# Side-chain changes in a nanobody directed at adenylate cyclase

The starting design is a 122-residue nanobody with no settled position on its target, an adenylate cyclase from Pseudomonadaceae, whose sequence here may cover only one domain. All structures and binding outcomes below are computed predictions, and none has been measured.

Target sequence: MQNAVEIQLQLPKPVAEALLTSLREELRQGLQLHWYDDRYRTVPAGLRSGRILTDYPALAGHKRTIGALQAALTAAQ

Starting design: QVQLVESGGGMVQPGGSLRLSCAASGFTDDFDFMSWVRRAPGKGPEWVSTIIDFIDLTYYADSVKGRFTISRDNAKNTLYLQMNSLKPEDTALYYCARVTFDDDSQTQEVHWGQGTQVTVSS

This is the structural model for those sequences.
């Protein structure tokens, strides 16, 4: 890990839930947008999602943030 | 120890059905991509289906759409492939694959099972 940025936030629970929903939808749309691109046609489809996340760091960021939000919301119950 | 174990293969006549299972163990990551991949005799690997359960995405190869259904039981940590209307060209060794992506290093790892044989013949 190099050049990591640490962020700490407190969000009202309804805001965190809405953000989680929005990020899941953005990740879904981003993966669907690129799935059939010519760049990925020769990539075995089982590996294609990982290659898309590598090529589009913002989508990888969505995946990481979704995980953190889900963990935090689970712990807040 | 990360382990994927496929089961449910066998011999079946054309038009028949089989349900493959893939039991996963040793994984601690809740965010994964799981796939079925098959290898027919004398051929390279062919992707069959992928599930990305945490965002409700499933994908199928054109050759199996409408006949195969991928699903996952997260409580049992088990991946399934329901195969209907089987054809001789579906004969293959079917593998379960789990892809983990490390966004810190932007690398991915693929873990494979041993495979389960599906044979479709008259």
């Amino acid at each position: 890990m190099q050049n990591a940025v640490e962020i700490q936030l407190q969000l009202p629970k309804p805001v965190a839930e809405a953000l989680l929903t929005s990020l899941r939808e953005e990740l879904r749309q981003g993966l669907q947008l690129h799935w059939y691109d010519d760049r990925y046609r020769t990539v075995p489809a089982g590996l294609r999602s990982g290659r898309i996340l590598t090529d589009y760091p913002a989508l990888a960021g969505h995946k990481r943030t979704i995980g953190a939000l889900q963990a935090a919301l689970t712990a807040a119950q | 120890q990360v382990q994927l174990v496929e089961s449910g293969g066998g011999m079946v006549q054309p038009g028949g059905s089989l349900r493959l299972s893939c039991a996963a163990s040793g994984f601690t990551d809740d965010f994964d991509f799981m796939s079925w991949v098959r290898r027919a005799p004398g051929k390279g690997p062919e992707w069959v289906s992928t599930i990305i359960d945490f965002i409700d995405l499933t994908y199928y190869a054109d050759s199996v759409k409408g006949r195969f259904t991928i699903s996952r039981d997260n409580a049992k940590n088990t991946l399934y492939l329901q195969m209907n209307s089987l054809k001789p060209e579906d004969t293959a060794l079917y593998y379960c694959a789990r892809v983990t992506f490390d966004d810190d290093s932007q690398t991915q790892e693929v873990h494979w099972g041993q495979g389960t044989q599906v044979t479709v013949s008259s």

Residues are numbered sequentially along each chain, not by an antibody scheme. Each mutant is made from, and compared with, the current lead, which is at first the starting design.

## 1. I to Y at position 55

The binder's I55, in CDR2, becomes a larger, aromatic tyrosine; without a reliable pose, the isoleucine has no assignable partners. The change seems to hurt predicted binding. The mutant cannot be placed reliably either, so contacts offer no explanation.

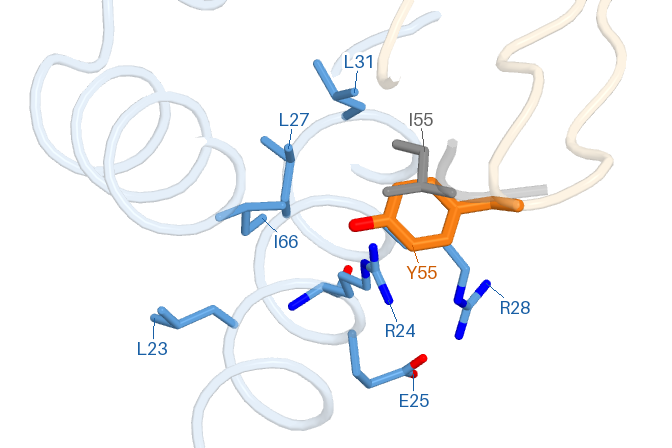
I to Y at position 55 near target R24, L27 and R28, with the old side chain gray, the new one orange and target residues blue. The close-ups each come from a single predicted structure, whose polar contacts are dashed; the text counts only contacts that most of the models share.

## 2. Q to F at position 108

In CDR3, the binder's polar Q108, whose partners are likewise unknown, becomes a hydrophobic phenylalanine. Predicted binding after the change is reduced. The position of the nanobody remains uncertain, as does the cause.

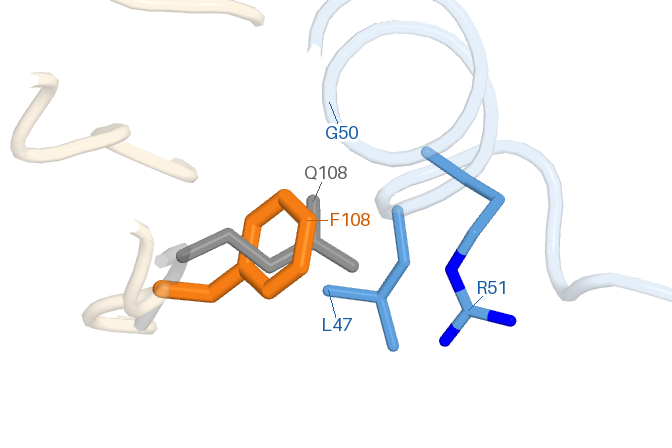
Q to F at position 108, beside target L47, G50 and R51.

## 3. I to W at position 55

The binder's I55, still without defined contacts, gives way to tryptophan, the largest side chain. Modelled affinity decreases relative to the current lead. No dependable pose emerges, though this result and the tyrosine mutant together suggest that large rings suit the position poorly.

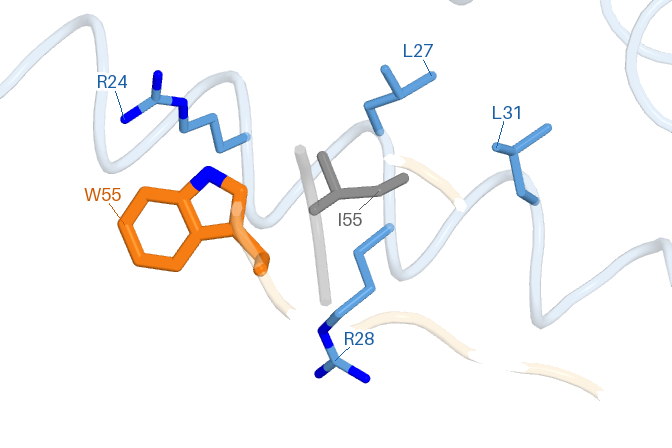
I to W at position 55, with target R24, L27, R28 and L31.

## 4. I to D at position 55

The same isoleucine becomes aspartate, which is short and negatively charged. The direction of predicted binding is downward. Loss of hydrophobic surface may be responsible, but the placement is too uncertain to show it.

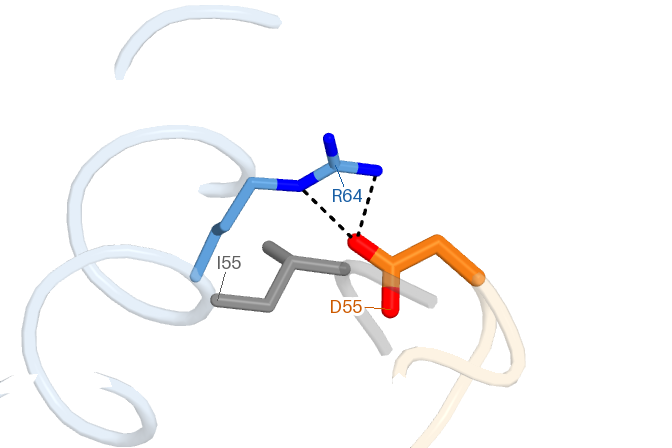
I to D at position 55 near target R64, with the old binder laid onto the new pose.

## 5. F to D at position 54

The neighbouring CDR2 residue F54, also without assignable partners, trades its ring for a carboxylate. This seems not to matter for predicted binding, and the starting design remains the current lead. With neither design firmly placed, the tie says little about the ring's role.

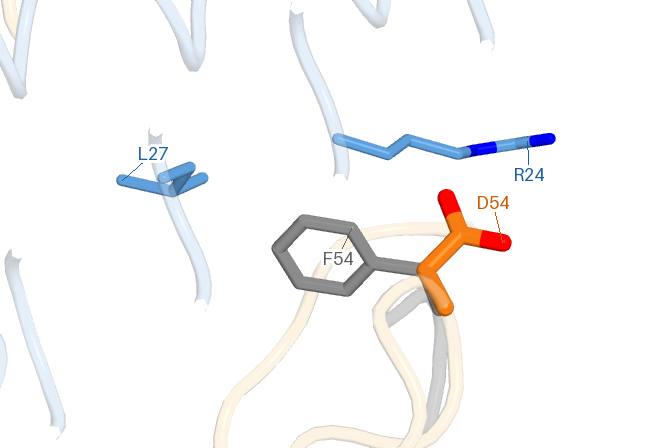
F to D at position 54, beside target R24 and L27.

## 6. F to L at position 31

In CDR1, the binder's F31, which has no defined contacts, becomes the smaller but still hydrophobic leucine. Predicted binding is greatly improved, and this mutant becomes the current lead.

The nanobody now takes a definite pose, in which its L31 only grazes target K63, I66, G67 and Q70. Such light contact hardly accounts for so large a gain. More plausibly, the rigid phenyl ring obstructs an approach that leucine allows.

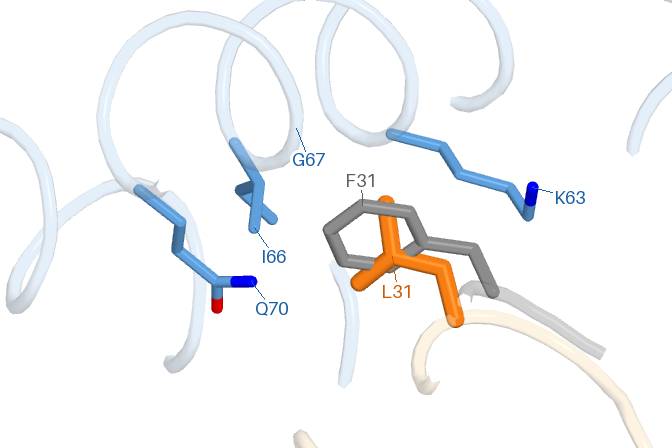
F to L at position 31, with target K63, I66, G67 and Q70.

## 7. Y to L at position 59

The binder's Y59, in CDR2, rests against target W35 and is changed to leucine. Computed affinity increases relative to the current lead, and the change is carried forward.

L59 contacts both W35 and Y36 of the target, and the backbone of binder Y60 gains a hydrogen bond to that Y36. Elsewhere, binder F33 shifts from target L53 to target L31, and binder Q108 leaves target G50. A compact aliphatic side chain probably fits the two aromatic residues better than another ring does.

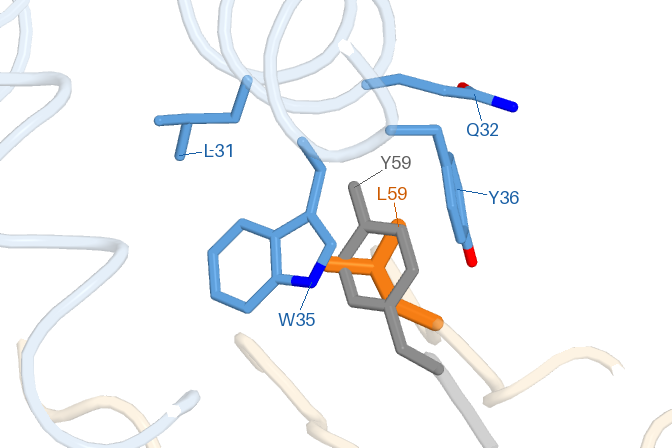
Y to L at position 59, facing target Q32, W35 and Y36.

## 8. D to N at position 104

The binder's D104, in CDR3, touches target M1 and forms a salt bridge with target R64; asparagine keeps its shape but removes its charge. Predicted binding moves in neither direction, and the change is not kept.

N104 hydrogen-bonds to the same arginine, while binder F54 gains contact with target K63. A neutral polar partner apparently serves about as well as a charged one.

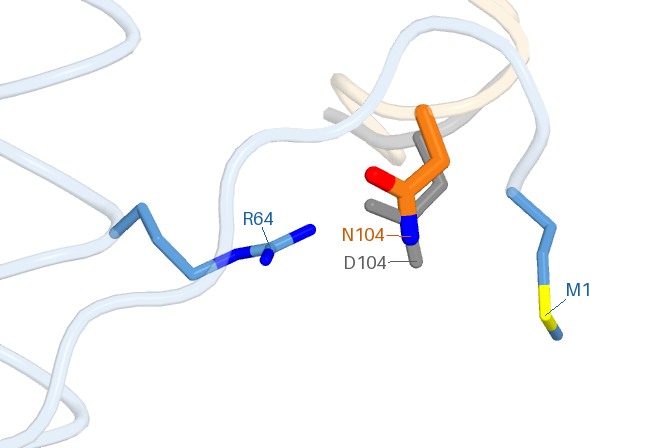
D to N at position 104, with target M1 and R64.

## 9. F to E at position 101

The binder's F101, in CDR3, lies against target G50 and L53, with a backbone hydrogen bond to target K63. Changing it to glutamate seems to make little difference to predicted binding, so phenylalanine stays.

E101 only brushes those three residues, while the backbone of binder D56 gains a hydrogen bond to target R28. Either the ring contributes little or the new bond offsets its loss.

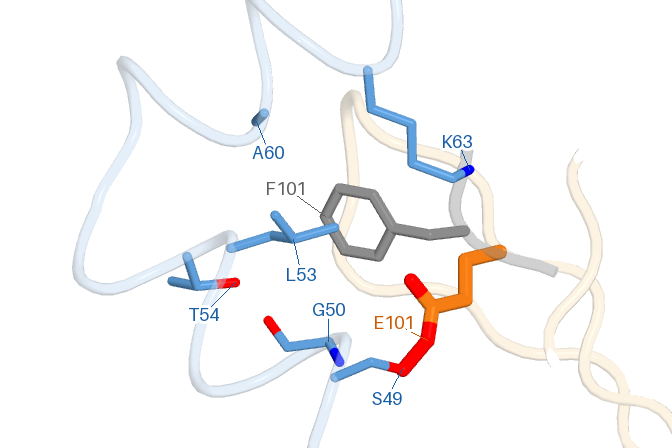
F to E at position 101, near target G50, L53 and K63.

## 10. I to Q at position 55

In the current lead, binder I55 nestles against target R24, L27 and R28; here it becomes a polar glutamine. Predicted binding is sharply reduced, and the mutant loses its definite pose.

The target's leucine and the hydrocarbon stems of its two arginines probably form a hydrophobic patch. Since tyrosine, tryptophan and aspartate also fare worse, albeit in the starting design, the position appears to need both nonpolar character and moderate size.

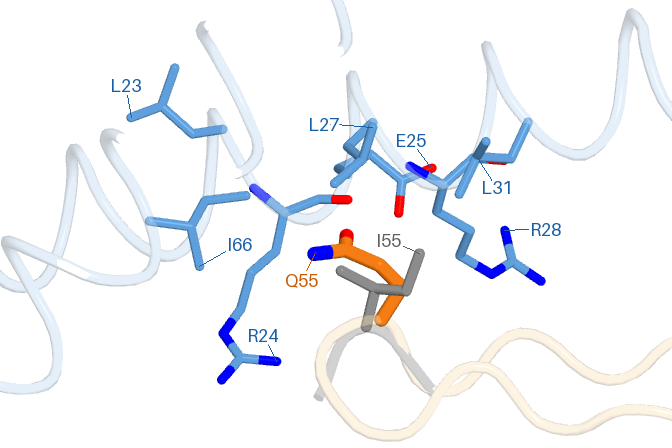
I to Q at position 55, among target R24, L27 and R28.

## 11. F to Q at position 33

The binder's F33, in CDR1, contacts target L31, S49 and K63 and is changed to glutamine. Modelled affinity increases, making this mutant the current lead.

Q33 hydrogen-bonds to target S49. In addition, binder D62 forms a salt bridge with target R41, and binder K65 and F101 meet target Y36 and K63 respectively, although binder L31 loses its packing against target G67. An amide can pair with the serine as a phenyl ring cannot, which may help seat the wider interface.

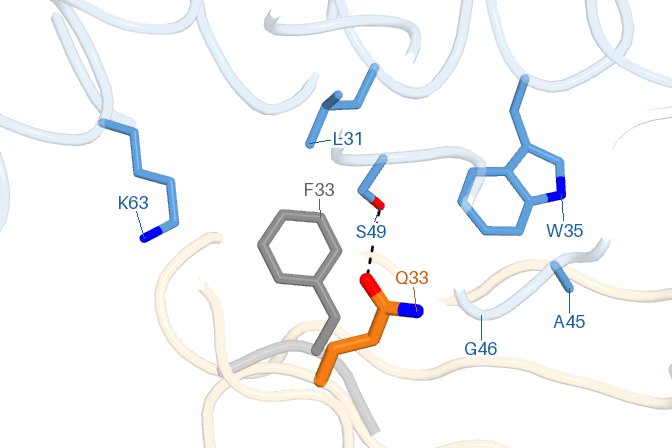
F to Q at position 33, with target L31, A45, S49 and K63.

## 12. L to Y at position 59

The binder's L59, lying against target W35 and Y36, reverts to tyrosine. Predicted binding moves downward, and leucine is retained.

Y59 touches only W35 of that pair. Although binder Q33 gains a hydrogen bond to the backbone of target G46, binder W47 and T50 both lose target W35, and binder F54 loses its backbone hydrogen bond to target R24. The larger ring seems to push its neighbours off the surface.

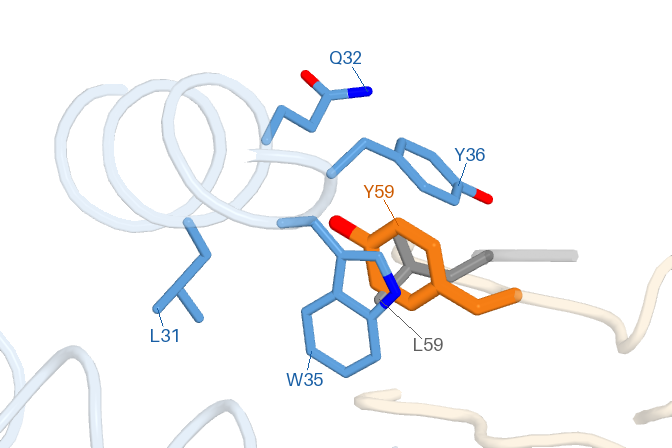
L to Y at position 59, beside target W35 and Y36.

## 13. Q to I at position 33

The binder's Q33, hydrogen-bonded to target S49, becomes a branched, nonpolar isoleucine. The change seems to hurt predicted binding and is set aside.

I33 scarcely reaches the serine, and its side chain cannot hydrogen-bond. With both phenylalanine and isoleucine ranking below glutamine, polarity probably matters here more than simply removing a ring.

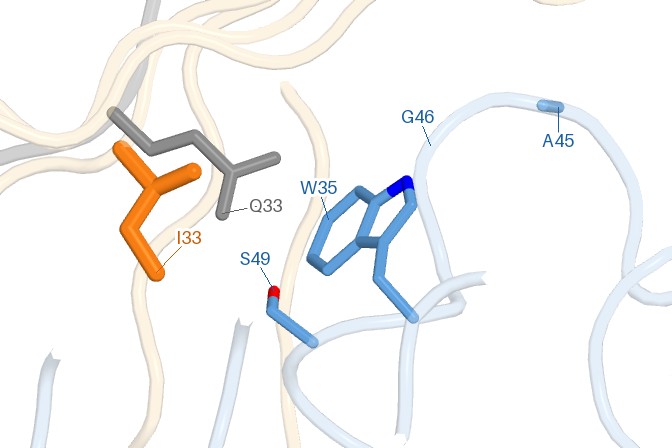
Q to I at position 33, near target A45, G46 and S49.

## 14. L to Q at position 57

The binder's L57, in CDR2, sits against target R28, L31 and Q32 and is changed to glutamine. Predicted binding is greatly reduced, and the mutant can no longer be placed with confidence. Because the two side chains are similar in size, the likely cause is a polar amide where the target helix favors hydrophobic packing.

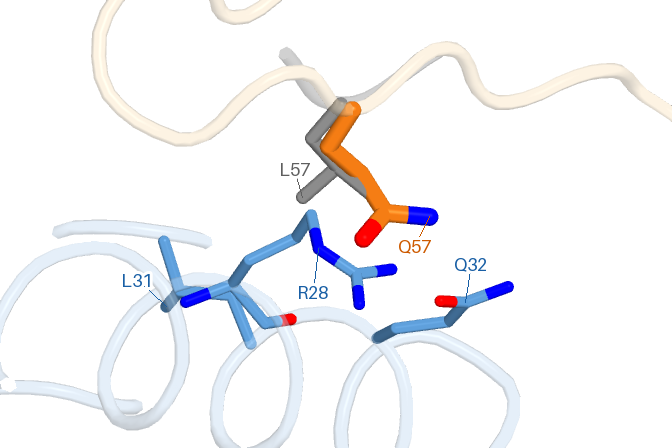
L to Q at position 57 near target R28, L31 and Q32, with the mutant laid onto the earlier design's pose.

## 15. F to Y at position 101

The binder's F101, now touching target G50, L53 and K63, gains a hydroxyl group as tyrosine. Computed affinity roughly matches that of the current lead, which stays in place. Y101 keeps the same partners, and together with the glutamate result this suggests a tolerant position.

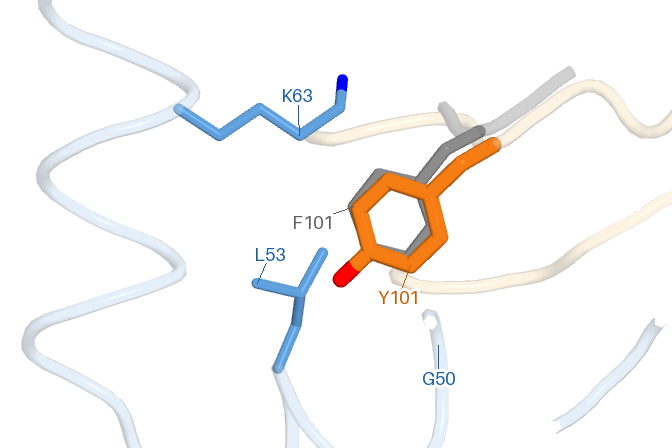
F to Y at position 101, with target G50, L53 and K63.

## 16. L to D at position 57

The binder's L57, in contact with target R28, L31 and Q32, becomes aspartate. Predicted binding moves steeply downward, and no reliable pose remains.

A carboxylate could in principle pair with the arginine. As with glutamine, however, the loss of nonpolar contact appears to dominate, so a nearby positive charge is not reason enough to install a negative one.

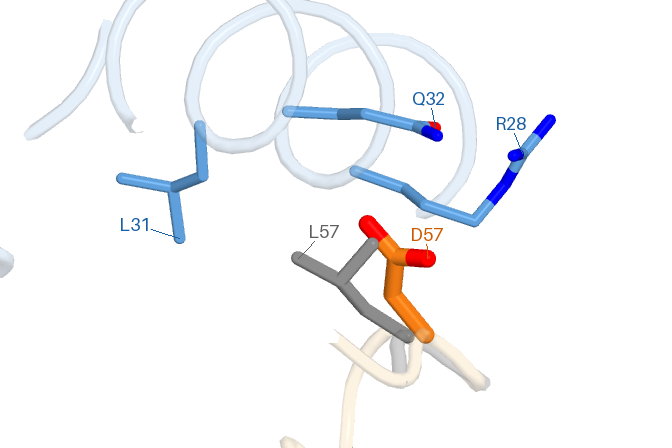
L to D at position 57 beside target R28, L31 and Q32, with the mutant laid onto the earlier design's pose.

## 17. V to S at position 99

The binder's V99, in CDR3, rests on target G46 and becomes the smaller, polar serine. The change seems to help predicted binding and joins the current lead.

S99 keeps the glycine contact and adds a hydrogen bond to its backbone. Binder V110 also reaches that glycine, binder Q108 hydrogen-bonds to target S49, and binder W47 meets target Y36, while the salt bridge from binder D62 to target R41 is lost. Glycine leaves its backbone accessible, which probably rewards a small hydroxyl-bearing partner.

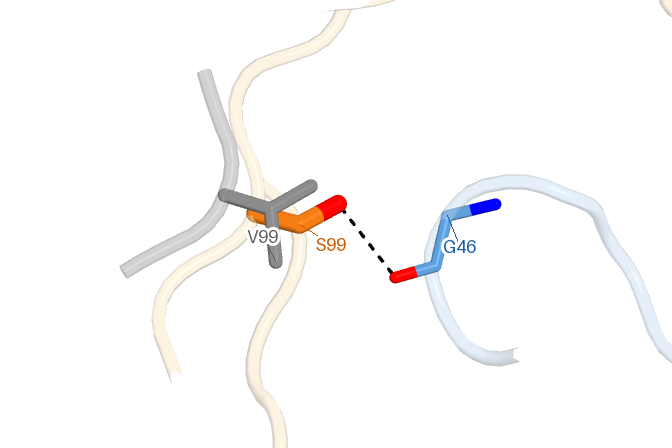
V to S at position 99, beside target G46.

## 18. L to Y at position 59

With S99 in place, the binder's L59 contacts target Q32, W35 and Y36, and it is again changed to tyrosine. Predicted binding is greatly reduced, so leucine stays.

Y59 touches both aromatic residues but not target Q32. Binder W47 loses target W35 and Y36, and binder Y60 loses its backbone hydrogen bond to the latter. New contacts from binder L31 and F54 around target K63 apparently do not compensate. All three comparisons at this position are consistent with tyrosine disturbing the surrounding fit.

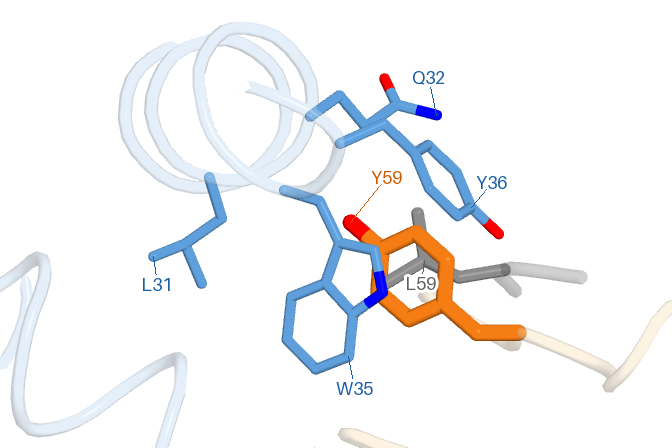
L to Y at position 59, with target Q32, W35 and Y36.

## The best design and what the target favors

The best design is mutant 17, which combines F to L at position 31, F to Q at position 33, Y to L at position 59 and V to S at position 99. It has a confidently modelled interface, and its predicted binding is far better than that of the starting design.

Final sequence: QVQLVESGGGMVQPGGSLRLSCAASGFTDDLDQMSWVRRAPGKGPEWVSTIIDFIDLTLYADSVKGRFTISRDNAKNTLYLQMNSLKPEDTALYYCARSTFDDDSQTQEVHWGQGTQVTVSS

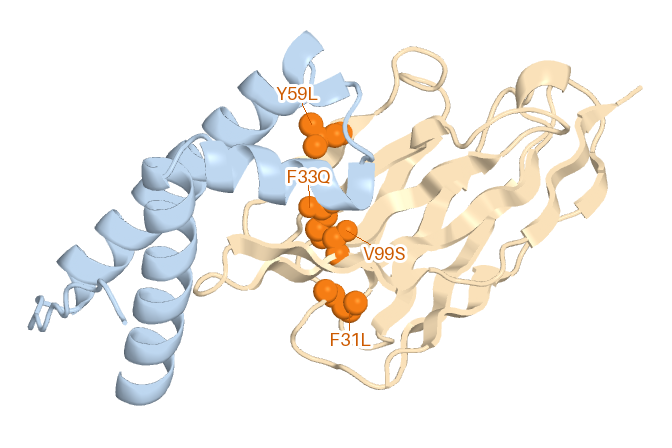
The whole final complex, with the target pale blue, the binder pale orange and side chains that differ from the start as orange spheres.

The predictions favor medium-sized aliphatic side chains in CDR2: I55 against target R24, L27 and R28, L57 against target R28 and Q32, and L59 against target Q32, W35 and Y36. Binder W47, T50 and Y60 complete the contacts around that aromatic pair. Near target A45, G46 and S49, the preference turns to hydrogen bonding, supplied by binder Q33 and S99 with support from Q108.

Binder D103 and D104 form salt bridges with target K63 and R64 respectively, although the charge at position 104 appears dispensable and position 103 is untested. Binder position 101 accepts phenylalanine, tyrosine or glutamate. On the binder, the predictions argue against aromatic rings at positions 31, 55 and 59, polar or acidic side chains at 55 and 57, and hydrophobic ones at 33 and 99.